The target is a TfoX N-terminal domain-containing protein from Roseobacteraceae.

Target sequence: MGPVLLWRGRTGKEMGMAFDEGEAEILRTDLSGLKGLTEKAMFGGLCFFQNGNMIGGVRRAAEGGALMRVGKDNMKAALASDGVTPMVMGGRTMGGYVAVTREALADDLTRTRLLDMALTFTASLPPK

Starting minibinder sequence: MRELSDEEVLDWIRRMIKILKGTIDPAYALILGRRFLARIRARSEPNPAFRRIARALKRAKASPKSFDKAIKKLERILKELE

Co-folded model of the target and the binder:
């Protein structure tokens, strides 16, 4: 019986959470105070938007970690970080998006550098 | 370094509890919580509440009993300060 099974019923937390609420709270805290910030449950996770443009989000709980929309021009710099790979969804590489492992997300330096790239990119976009 | 207001301290503790209760994997929750607290402490003046929380998180294990005890300790600290 694995550690995950030890969670069901213990604190009242429901089995089958769509995304990891702790990971979401980390990003929510980092993004706190951003003007135009909204959240939307998408892709089984939780995505954050600035003026309607996706910044990034937390992935499904089973996958863990995050995706970040760093923009195509920032891909080389983003991929230089350990635990950062091109985002693949439905068998397609999504240009300008990176997948971030749980370990990389937990690393404050890596996470904030990726968020800075994503915020710079989304700030360059017209509102939707 | 910056000294946090009482309300800021309460807010940070509430966020730490939210992380611990909201993370499905206890081992990962402890990693996130410990790093989150370390970030706060690195940017602020020493605070007795954060010292107590740091000790509780250091002692915590991923087992259900130990993890639940850590959450309850943080909740107790929060209640004492509210």
């Amino acid at each position: 019986m694995g550690p995950v099974l030890l969670w069901r019923g213990r604190t009242g937390k429901e089995m089958g959470m769509a995304f990891d609420e702790g990971e979401a709270e980390i990003l929510r805290t980092d993004l706190s105070g951003l003007k135009g910030l909204t959240e939307k449950a998408m892709f089984g996770g939780l995505c954050f938007f600035q003026n309607g443009n996706m910044i990034g989000g937390v992935r499904r709980a089973a996958e863990g970690g995050a995706l970040m929309r760093v923009g195509k021009d920032n891909m080389k710099a983003a991929l230089a970080s350990d635990g950062v790979t091109p985002m693949v969804m439905g068998g397609r590489t999504m240009g300008g998006y990176v997948a971030v492992t749980r370990e990389a997300l937990a690393d404050d330096l890596t996470r904030t550098r990726l968020l800075d790239m994503a915020l710079t990119f989304t700030a360059s976009l017209p509102p939707k | 370094m910056r000294e946090l207001s009482d309300e800021e301290v309460l807010d940070w503790i509430r966020r730490m509890i939210k992380i611990l209760k909201g993370t499905i994997d206890p081992a990962y929750a402890l990693i996130l919580g410990r790093r989150f607290l370390a970030r706060i402490r690195a940017r602020s003046e020493p605070n007795p509440a954060f010292r107590r929380i740091a000790r509780a998180l250091k002692r915590a294990k991923a087992s259900p009993k130990s993890f639940d005890k850590a959450i309850k300790k943080l909740e107790r600290i929060l209640k004492e300060l509210e």

Every structure here, and every gain, loss or tie, is computed rather than measured.

The first candidate puts serine in place of the binder's Ile24 and valine in place of its Phe67, a pair that is expected to hurt. In the starting design, Ile24 makes a backbone hydrogen bond to target Asp20, while Phe67 has no lasting contact. The variant cannot be placed reliably on the target, and either mutation could be responsible. The starting design remains the parent, the best design so far and the basis for the next candidate.

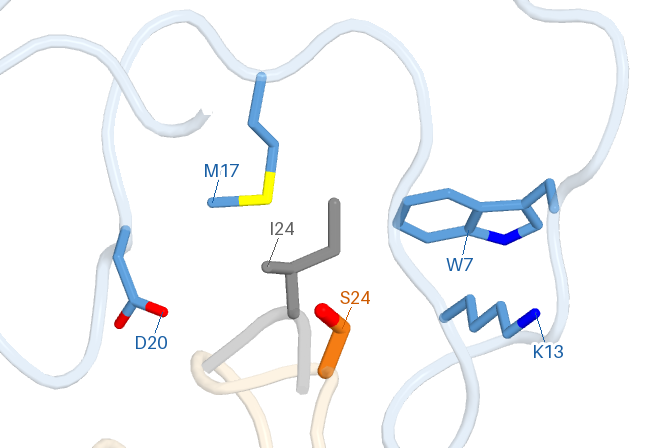
Serine (orange) in place of binder Ile24 (gray), with target Trp7, Lys13, Met17 and Asp20 in blue. Here and below, any dashes link polar atoms that lie close in one sampled model; a bond that most other predictions lack is treated as absent in the text.

Glutamate in place of binder Ile19 is expected to hurt badly. The isoleucine, on the binder's first helix, rests against target Glu25 and Ile26, and the variant has no convincing bound arrangement. Losing that hydrophobic fit is a likely cause, perhaps compounded by a negative charge beside Glu25.

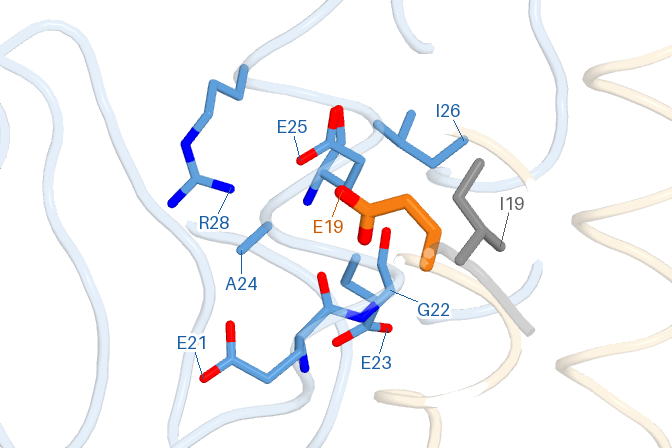
Glutamate in place of binder Ile19, overlaid on the parent's pose near target Gly22, Glu25 and Ile26.

Arginine in place of Glu3, in the loop at the binder's N-terminus, is expected to help a great deal. Neither side chain touches the target consistently. Elsewhere, binder Ile24 gains packing against target Asp20, but the contacts do not explain so large an effect. This candidate becomes the parent.

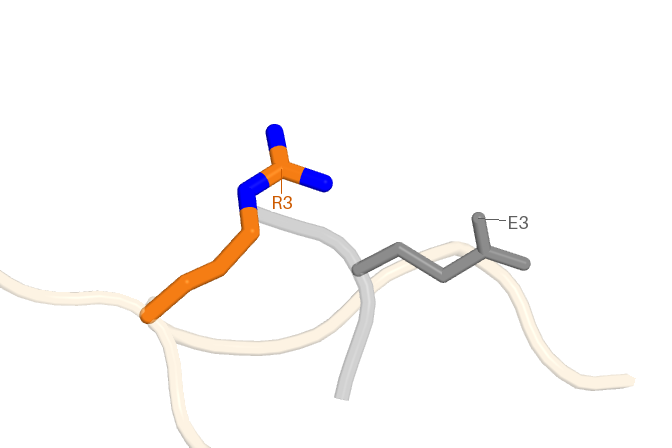
Arginine in place of binder Glu3, with the old binder overlaid on the new pose and no target residue close enough to draw.

Next comes leucine in place of binder Ile19, which is expected to hurt severely. The parent's isoleucine nestles against target Gly22, Glu25 and Ile26, whereas the leucine variant's position is uncertain. Leucine is just as large and similarly hydrophobic, but branches one carbon farther from the backbone. Together with the glutamate result, this suggests that the site depends on isoleucine's particular shape.

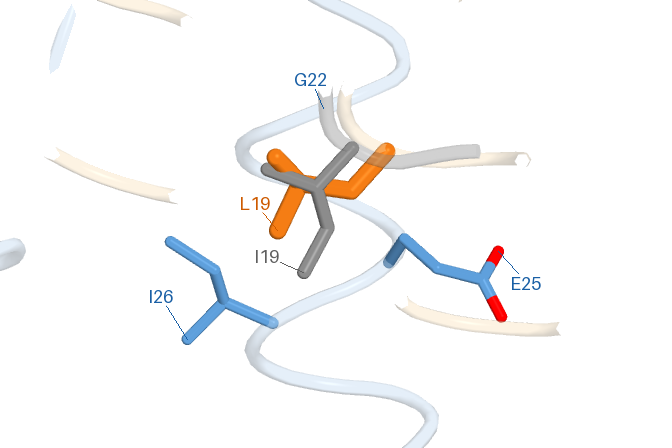
Leucine in place of binder Ile19, with target Gly22, Glu25 and Ile26.

On the binder's second helix, glutamate in place of Tyr28 is expected to hurt greatly. The tyrosine lies against target Glu23 and Arg102, hydrogen bonding to the former and to the backbone of the latter. No dependable complex emerges with glutamate, which probably cannot replace the ring's broad surface or the reach of its hydroxyl.

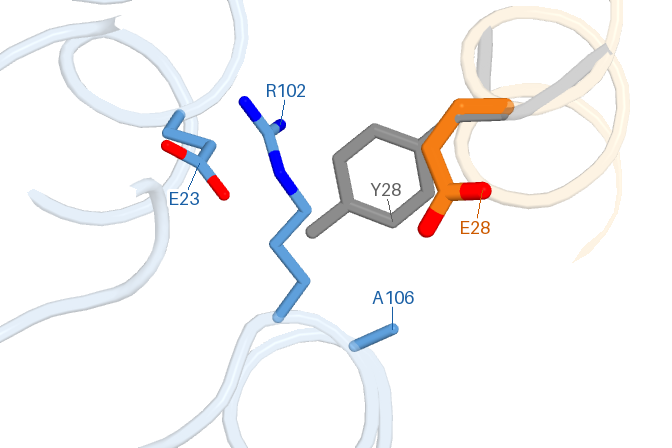
Glutamate in place of binder Tyr28, overlaid on the parent's pose beside target Glu23, Arg102 and Ala106.

Glutamate in place of Thr23, in the loop between the binder's first two helices, is expected to hurt a lot. In this parent the threonine only grazes target Asp20 and Gly22, yet the variant finds no clear docking position. Such light contact explains little, though a longer, acidic side chain may sit poorly so near Asp20.

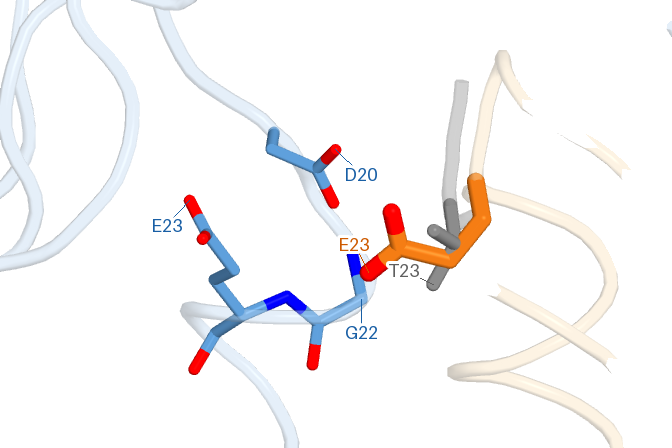
Glutamate in place of binder Thr23, overlaid on the parent's pose near target Asp20, Gly22 and Glu23.

A candidate with serine in place of binder Trp12 and tryptophan in place of Ile24 is expected to hurt heavily. Trp12, on the first helix, leans on target Thr29, a contact the small serine does not keep. At position 24, the backbone hydrogen bond to target Asp20 survives, but packing moves from target Met17 and Asp20 to Leu5 and Ala61. The cost could come from either change or both.

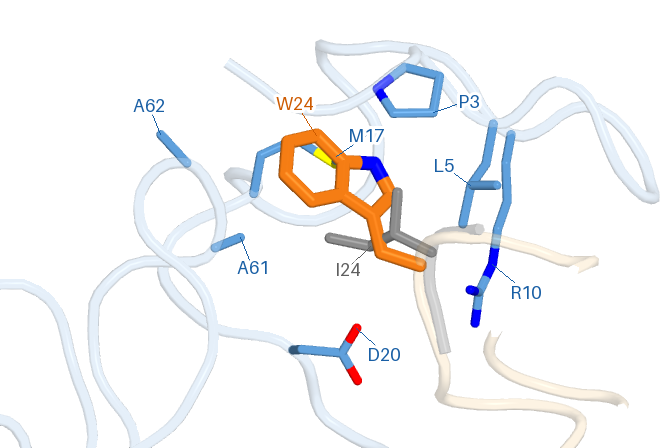
Tryptophan in place of binder Ile24, with target residues including Leu5, Met17, Asp20 and Ala61.

On its own, tyrosine in place of binder Ile24 is expected to hurt. The ring still meets target Met17 and reaches Val4 and Met15, but both the packing and the backbone hydrogen bond with target Asp20 disappear. Holding the loop against Asp20 may be worth more than the new surface.

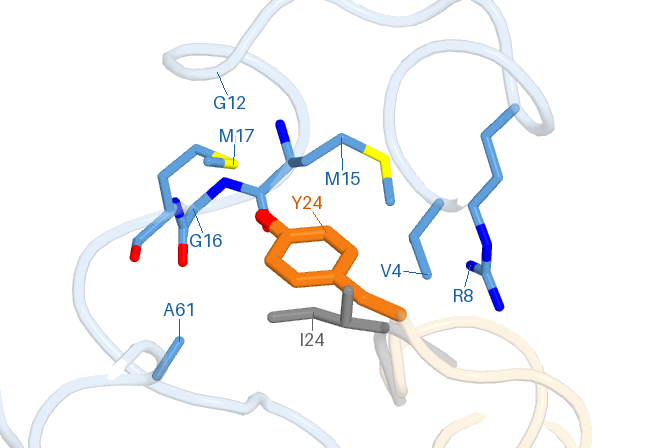
Tyrosine in place of binder Ile24, with target residues including Val4, Met15 and Met17.

Combining phenylalanine in place of binder Arg15 with serine in place of Ile24 is expected to hurt sharply. In the parent, Arg15 on the first helix forms a salt bridge with target Glu25 and touches Thr29, while Ile24 covers target Met17 and Asp20. The pair removes a positive charge and a hydrophobic loop side chain at once, leaving no trustworthy pose from which to apportion the loss.

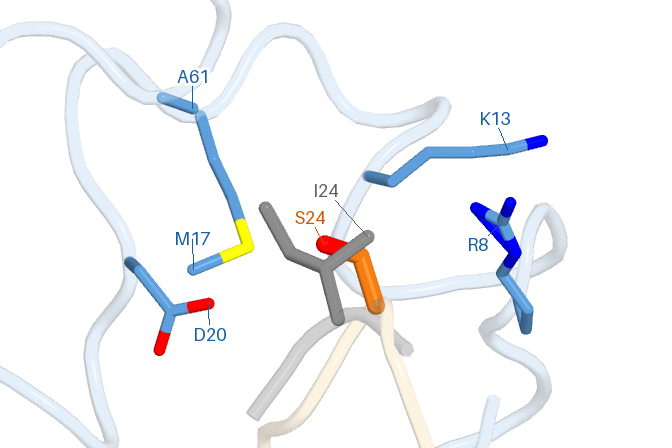
Serine in place of binder Ile24, overlaid on the parent's pose near target Met17, Asp20 and Ala61.

Isoleucine in place of Phe67, on the binder's fourth helix, is expected to help. Neither residue holds a steady contact with the target in this comparison. Elsewhere, binder Arg15 gains packing against target Glu25, and binder Lys18 is no longer close to the similarly charged target Arg28. The benefit may therefore be indirect, through the way the binder's helices settle together. Ile67 joins Arg3 in the parent.

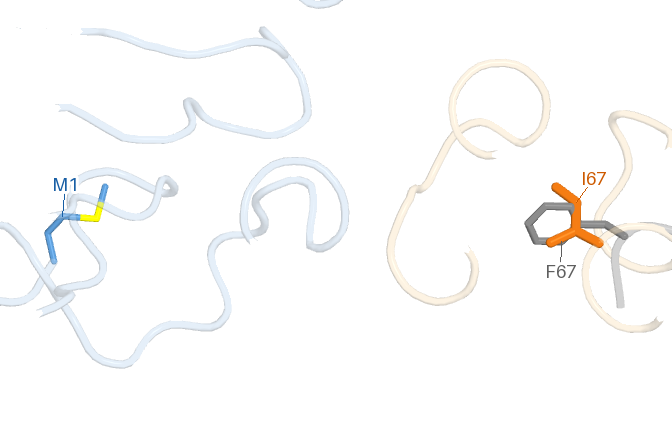
Isoleucine in place of binder Phe67, with target Met1.

On the same helix, aspartate in place of Pro64 and isoleucine in place of Leu74 are together expected to help. Where the proline has no stable contact, Asp64 forms a salt bridge with target Arg10. Position 74 has no regular target partner before or after. The charge pair is a plausible contributor, but its effect cannot be separated from that of Ile74. Both mutations carry forward.

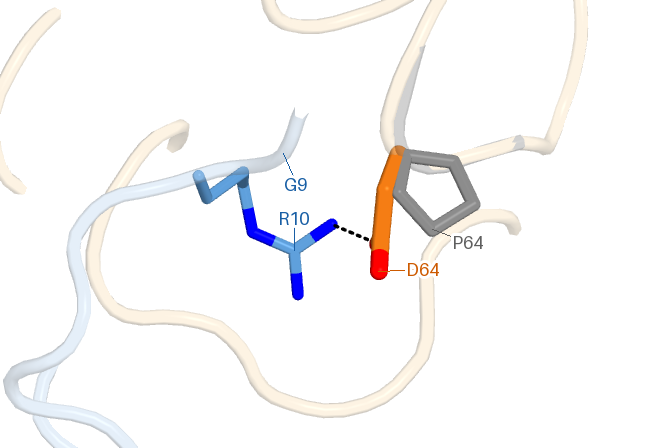
Aspartate in place of binder Pro64, with the old binder overlaid on the new pose beside target Gly9 and Arg10.

Phenylalanine in place of binder Arg15, this time alone, is expected to hurt badly. The arginine lies along target Glu25 and Thr29 and pairs its charge with Glu25. With phenylalanine, the complex is no longer well defined. An aromatic ring offers packing surface but no salt bridge, so the flexible, positive side chain seems to matter here.

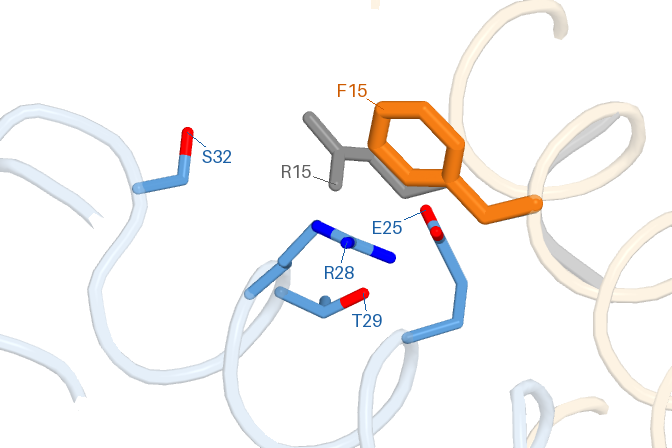
Phenylalanine in place of binder Arg15, overlaid on the parent's pose near target Glu25, Arg28 and Thr29.

Tryptophan in place of binder Asp64 is expected to make little difference. Position 64 trades its salt bridge with target Arg10 for packing against the same residue. Meanwhile, binder Asp68 forms its own salt bridge to Arg10, binder Lys21 also touches that arginine, and binder Ile24 reaches target Ala61. These contacts may offset the loss. The parent keeps Asp64.

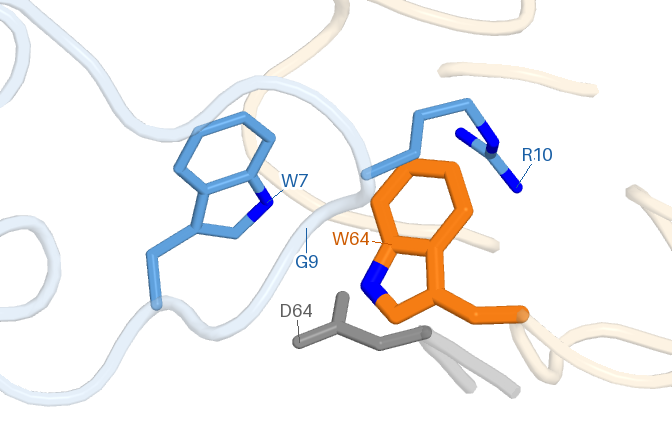
Tryptophan in place of binder Asp64, with target Trp7, Gly9 and Arg10.

Glycine in place of binder Asp25, paired with arginine in place of Phe36, is expected to hurt severely. Asp25 reaches from the loop to form a salt bridge with target Arg102, and Phe36 on the second helix presses against target Thr29. The variant has no reliable placement. Glycine removes a charge and may loosen the loop, while arginine replaces a hydrophobic face with a charged group, so either could be at fault.

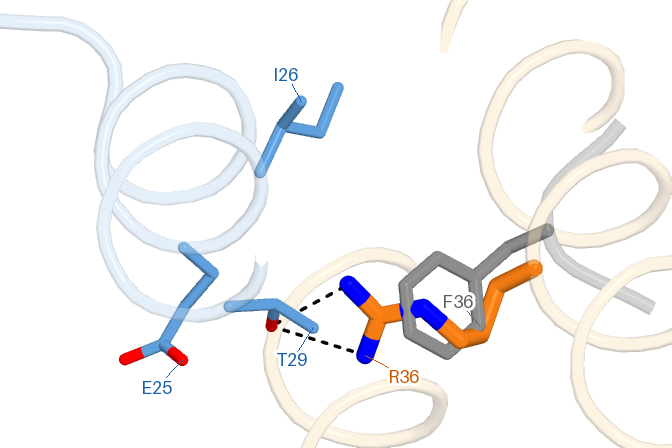
Arginine in place of binder Phe36, with target Glu25, Ile26 and Thr29.

Putting leucine in place of binder Tyr28 is expected to hurt a great deal. Leucine's side chain cannot make the tyrosine's hydrogen bonds to target Glu23 and the Arg102 backbone, and no clear bound arrangement results. Since acidic and hydrophobic replacements both fare poorly, the site probably benefits from having a ring and a hydroxyl together.

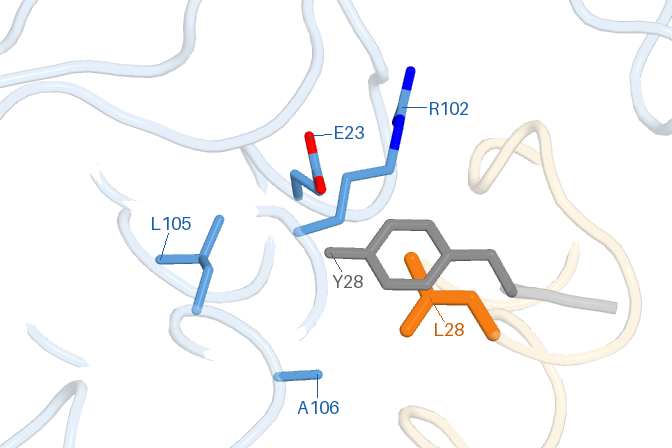
Leucine in place of binder Tyr28, with target Glu23, Arg102, Leu105 and Ala106.

Another candidate carries phenylalanine in place of binder Arg15 and proline in place of Asp64, a combination expected to hurt greatly. It removes the side chains that form salt bridges with target Glu25 and Arg10, and its docking is uncertain. Phe15 alone is already very costly in this parent, so the result says little about the proline.

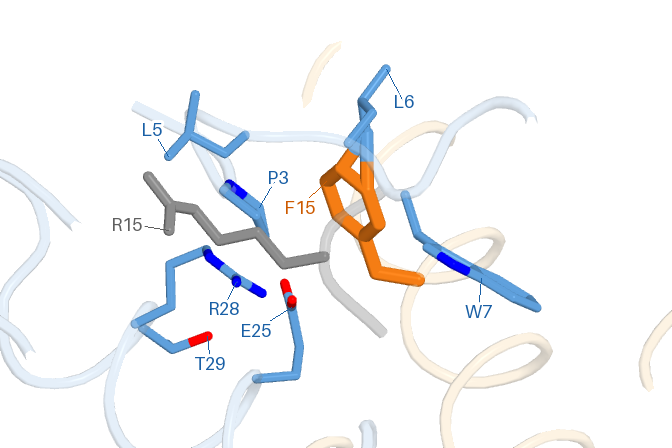
Phenylalanine in place of binder Arg15, with target residues including Glu25, Arg28 and Thr29.

Back in the binder's loop, tyrosine in place of Thr23 is expected to hurt heavily. In the current parent, Thr23 makes a backbone hydrogen bond to target Arg10, while the variant cannot be positioned with confidence. The bulky ring may keep the loop from lying close to the target.

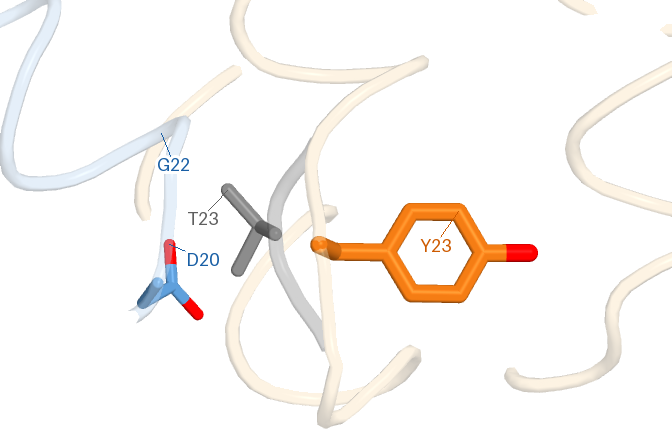
Tyrosine in place of binder Thr23, with target Asp20 and Gly22.

Arginine in place of binder Thr23 is expected to hurt a lot. The backbone hydrogen bond to target Arg10 goes, and the new side chain finds no steady partner. Binder Ile24 also loses its backbone bond to target Asp20, although binder Leu32 gains contact with target Gly22. With acidic, aromatic and basic replacements all unfavorable, size or loop geometry looks more important than charge.

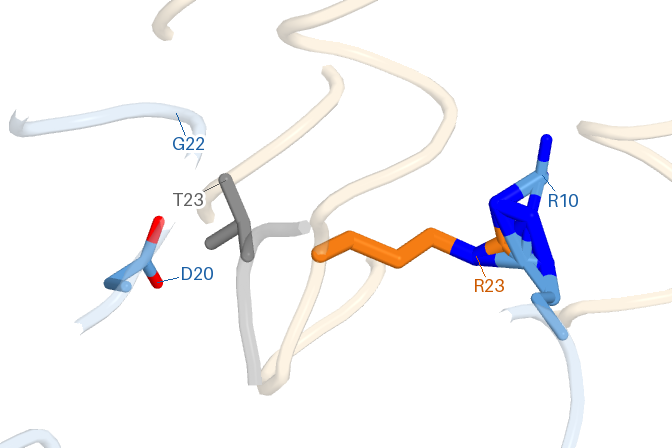
Arginine in place of binder Thr23, with target Arg10, Asp20 and Gly22.

The best design overall carries Arg3, Asp64, Ile67 and Ile74. It ranks far above the start, and its interface is predicted with confidence.

Its sequence is: MRRLSDEEVLDWIRRMIKILKGTIDPAYALILGRRFLARIRARSEPNPAFRRIARALKRAKASDKSIDKAIKKIERILKELE

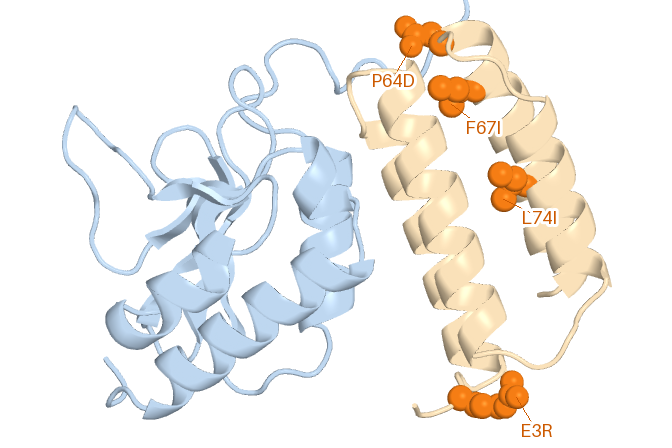
The final complex, with the target in pale blue, the binder in pale orange and the side chains that differ from the start as orange spheres.

For this target, the predictions favor two binder helices laid against the helical surface around target Glu23, Glu25, Ile26 and Thr29. The strongest evidence is for three binder side chains: a flexible positive one, Arg15, paired with target Glu25; a beta-branched hydrophobic one, Ile19, against target Gly22, Glu25 and Ile26; and a hydrogen-bonding aromatic one, Tyr28, spanning target Glu23 and Arg102. In the connecting loop, the compact Thr23 and Ile24 are preferred, with backbone hydrogen bonds to target Arg10 and Asp20.

Other modelled contacts are less well tested. Binder Trp12 and Phe36 cover target Thr29, and binder Asp25 pairs with target Arg102, but each is changed only alongside another mutation. Binder Leu32 on target Ile26 and Ala106 is never varied, nor are binder Arg35 and Arg39, which pair with target Asp107 and Asp30. Beside target Arg10, binder position 64 accepts aspartate or tryptophan, and the favored Ile67 also touches that arginine in the final complex. Binder Arg3 is strongly favored despite having no steady contact.

The predictions argue against larger side chains at binder position 23, tyrosine at 24, trading Arg15 for a neutral ring, giving up Tyr28, and even so mild a change as leucine at 19.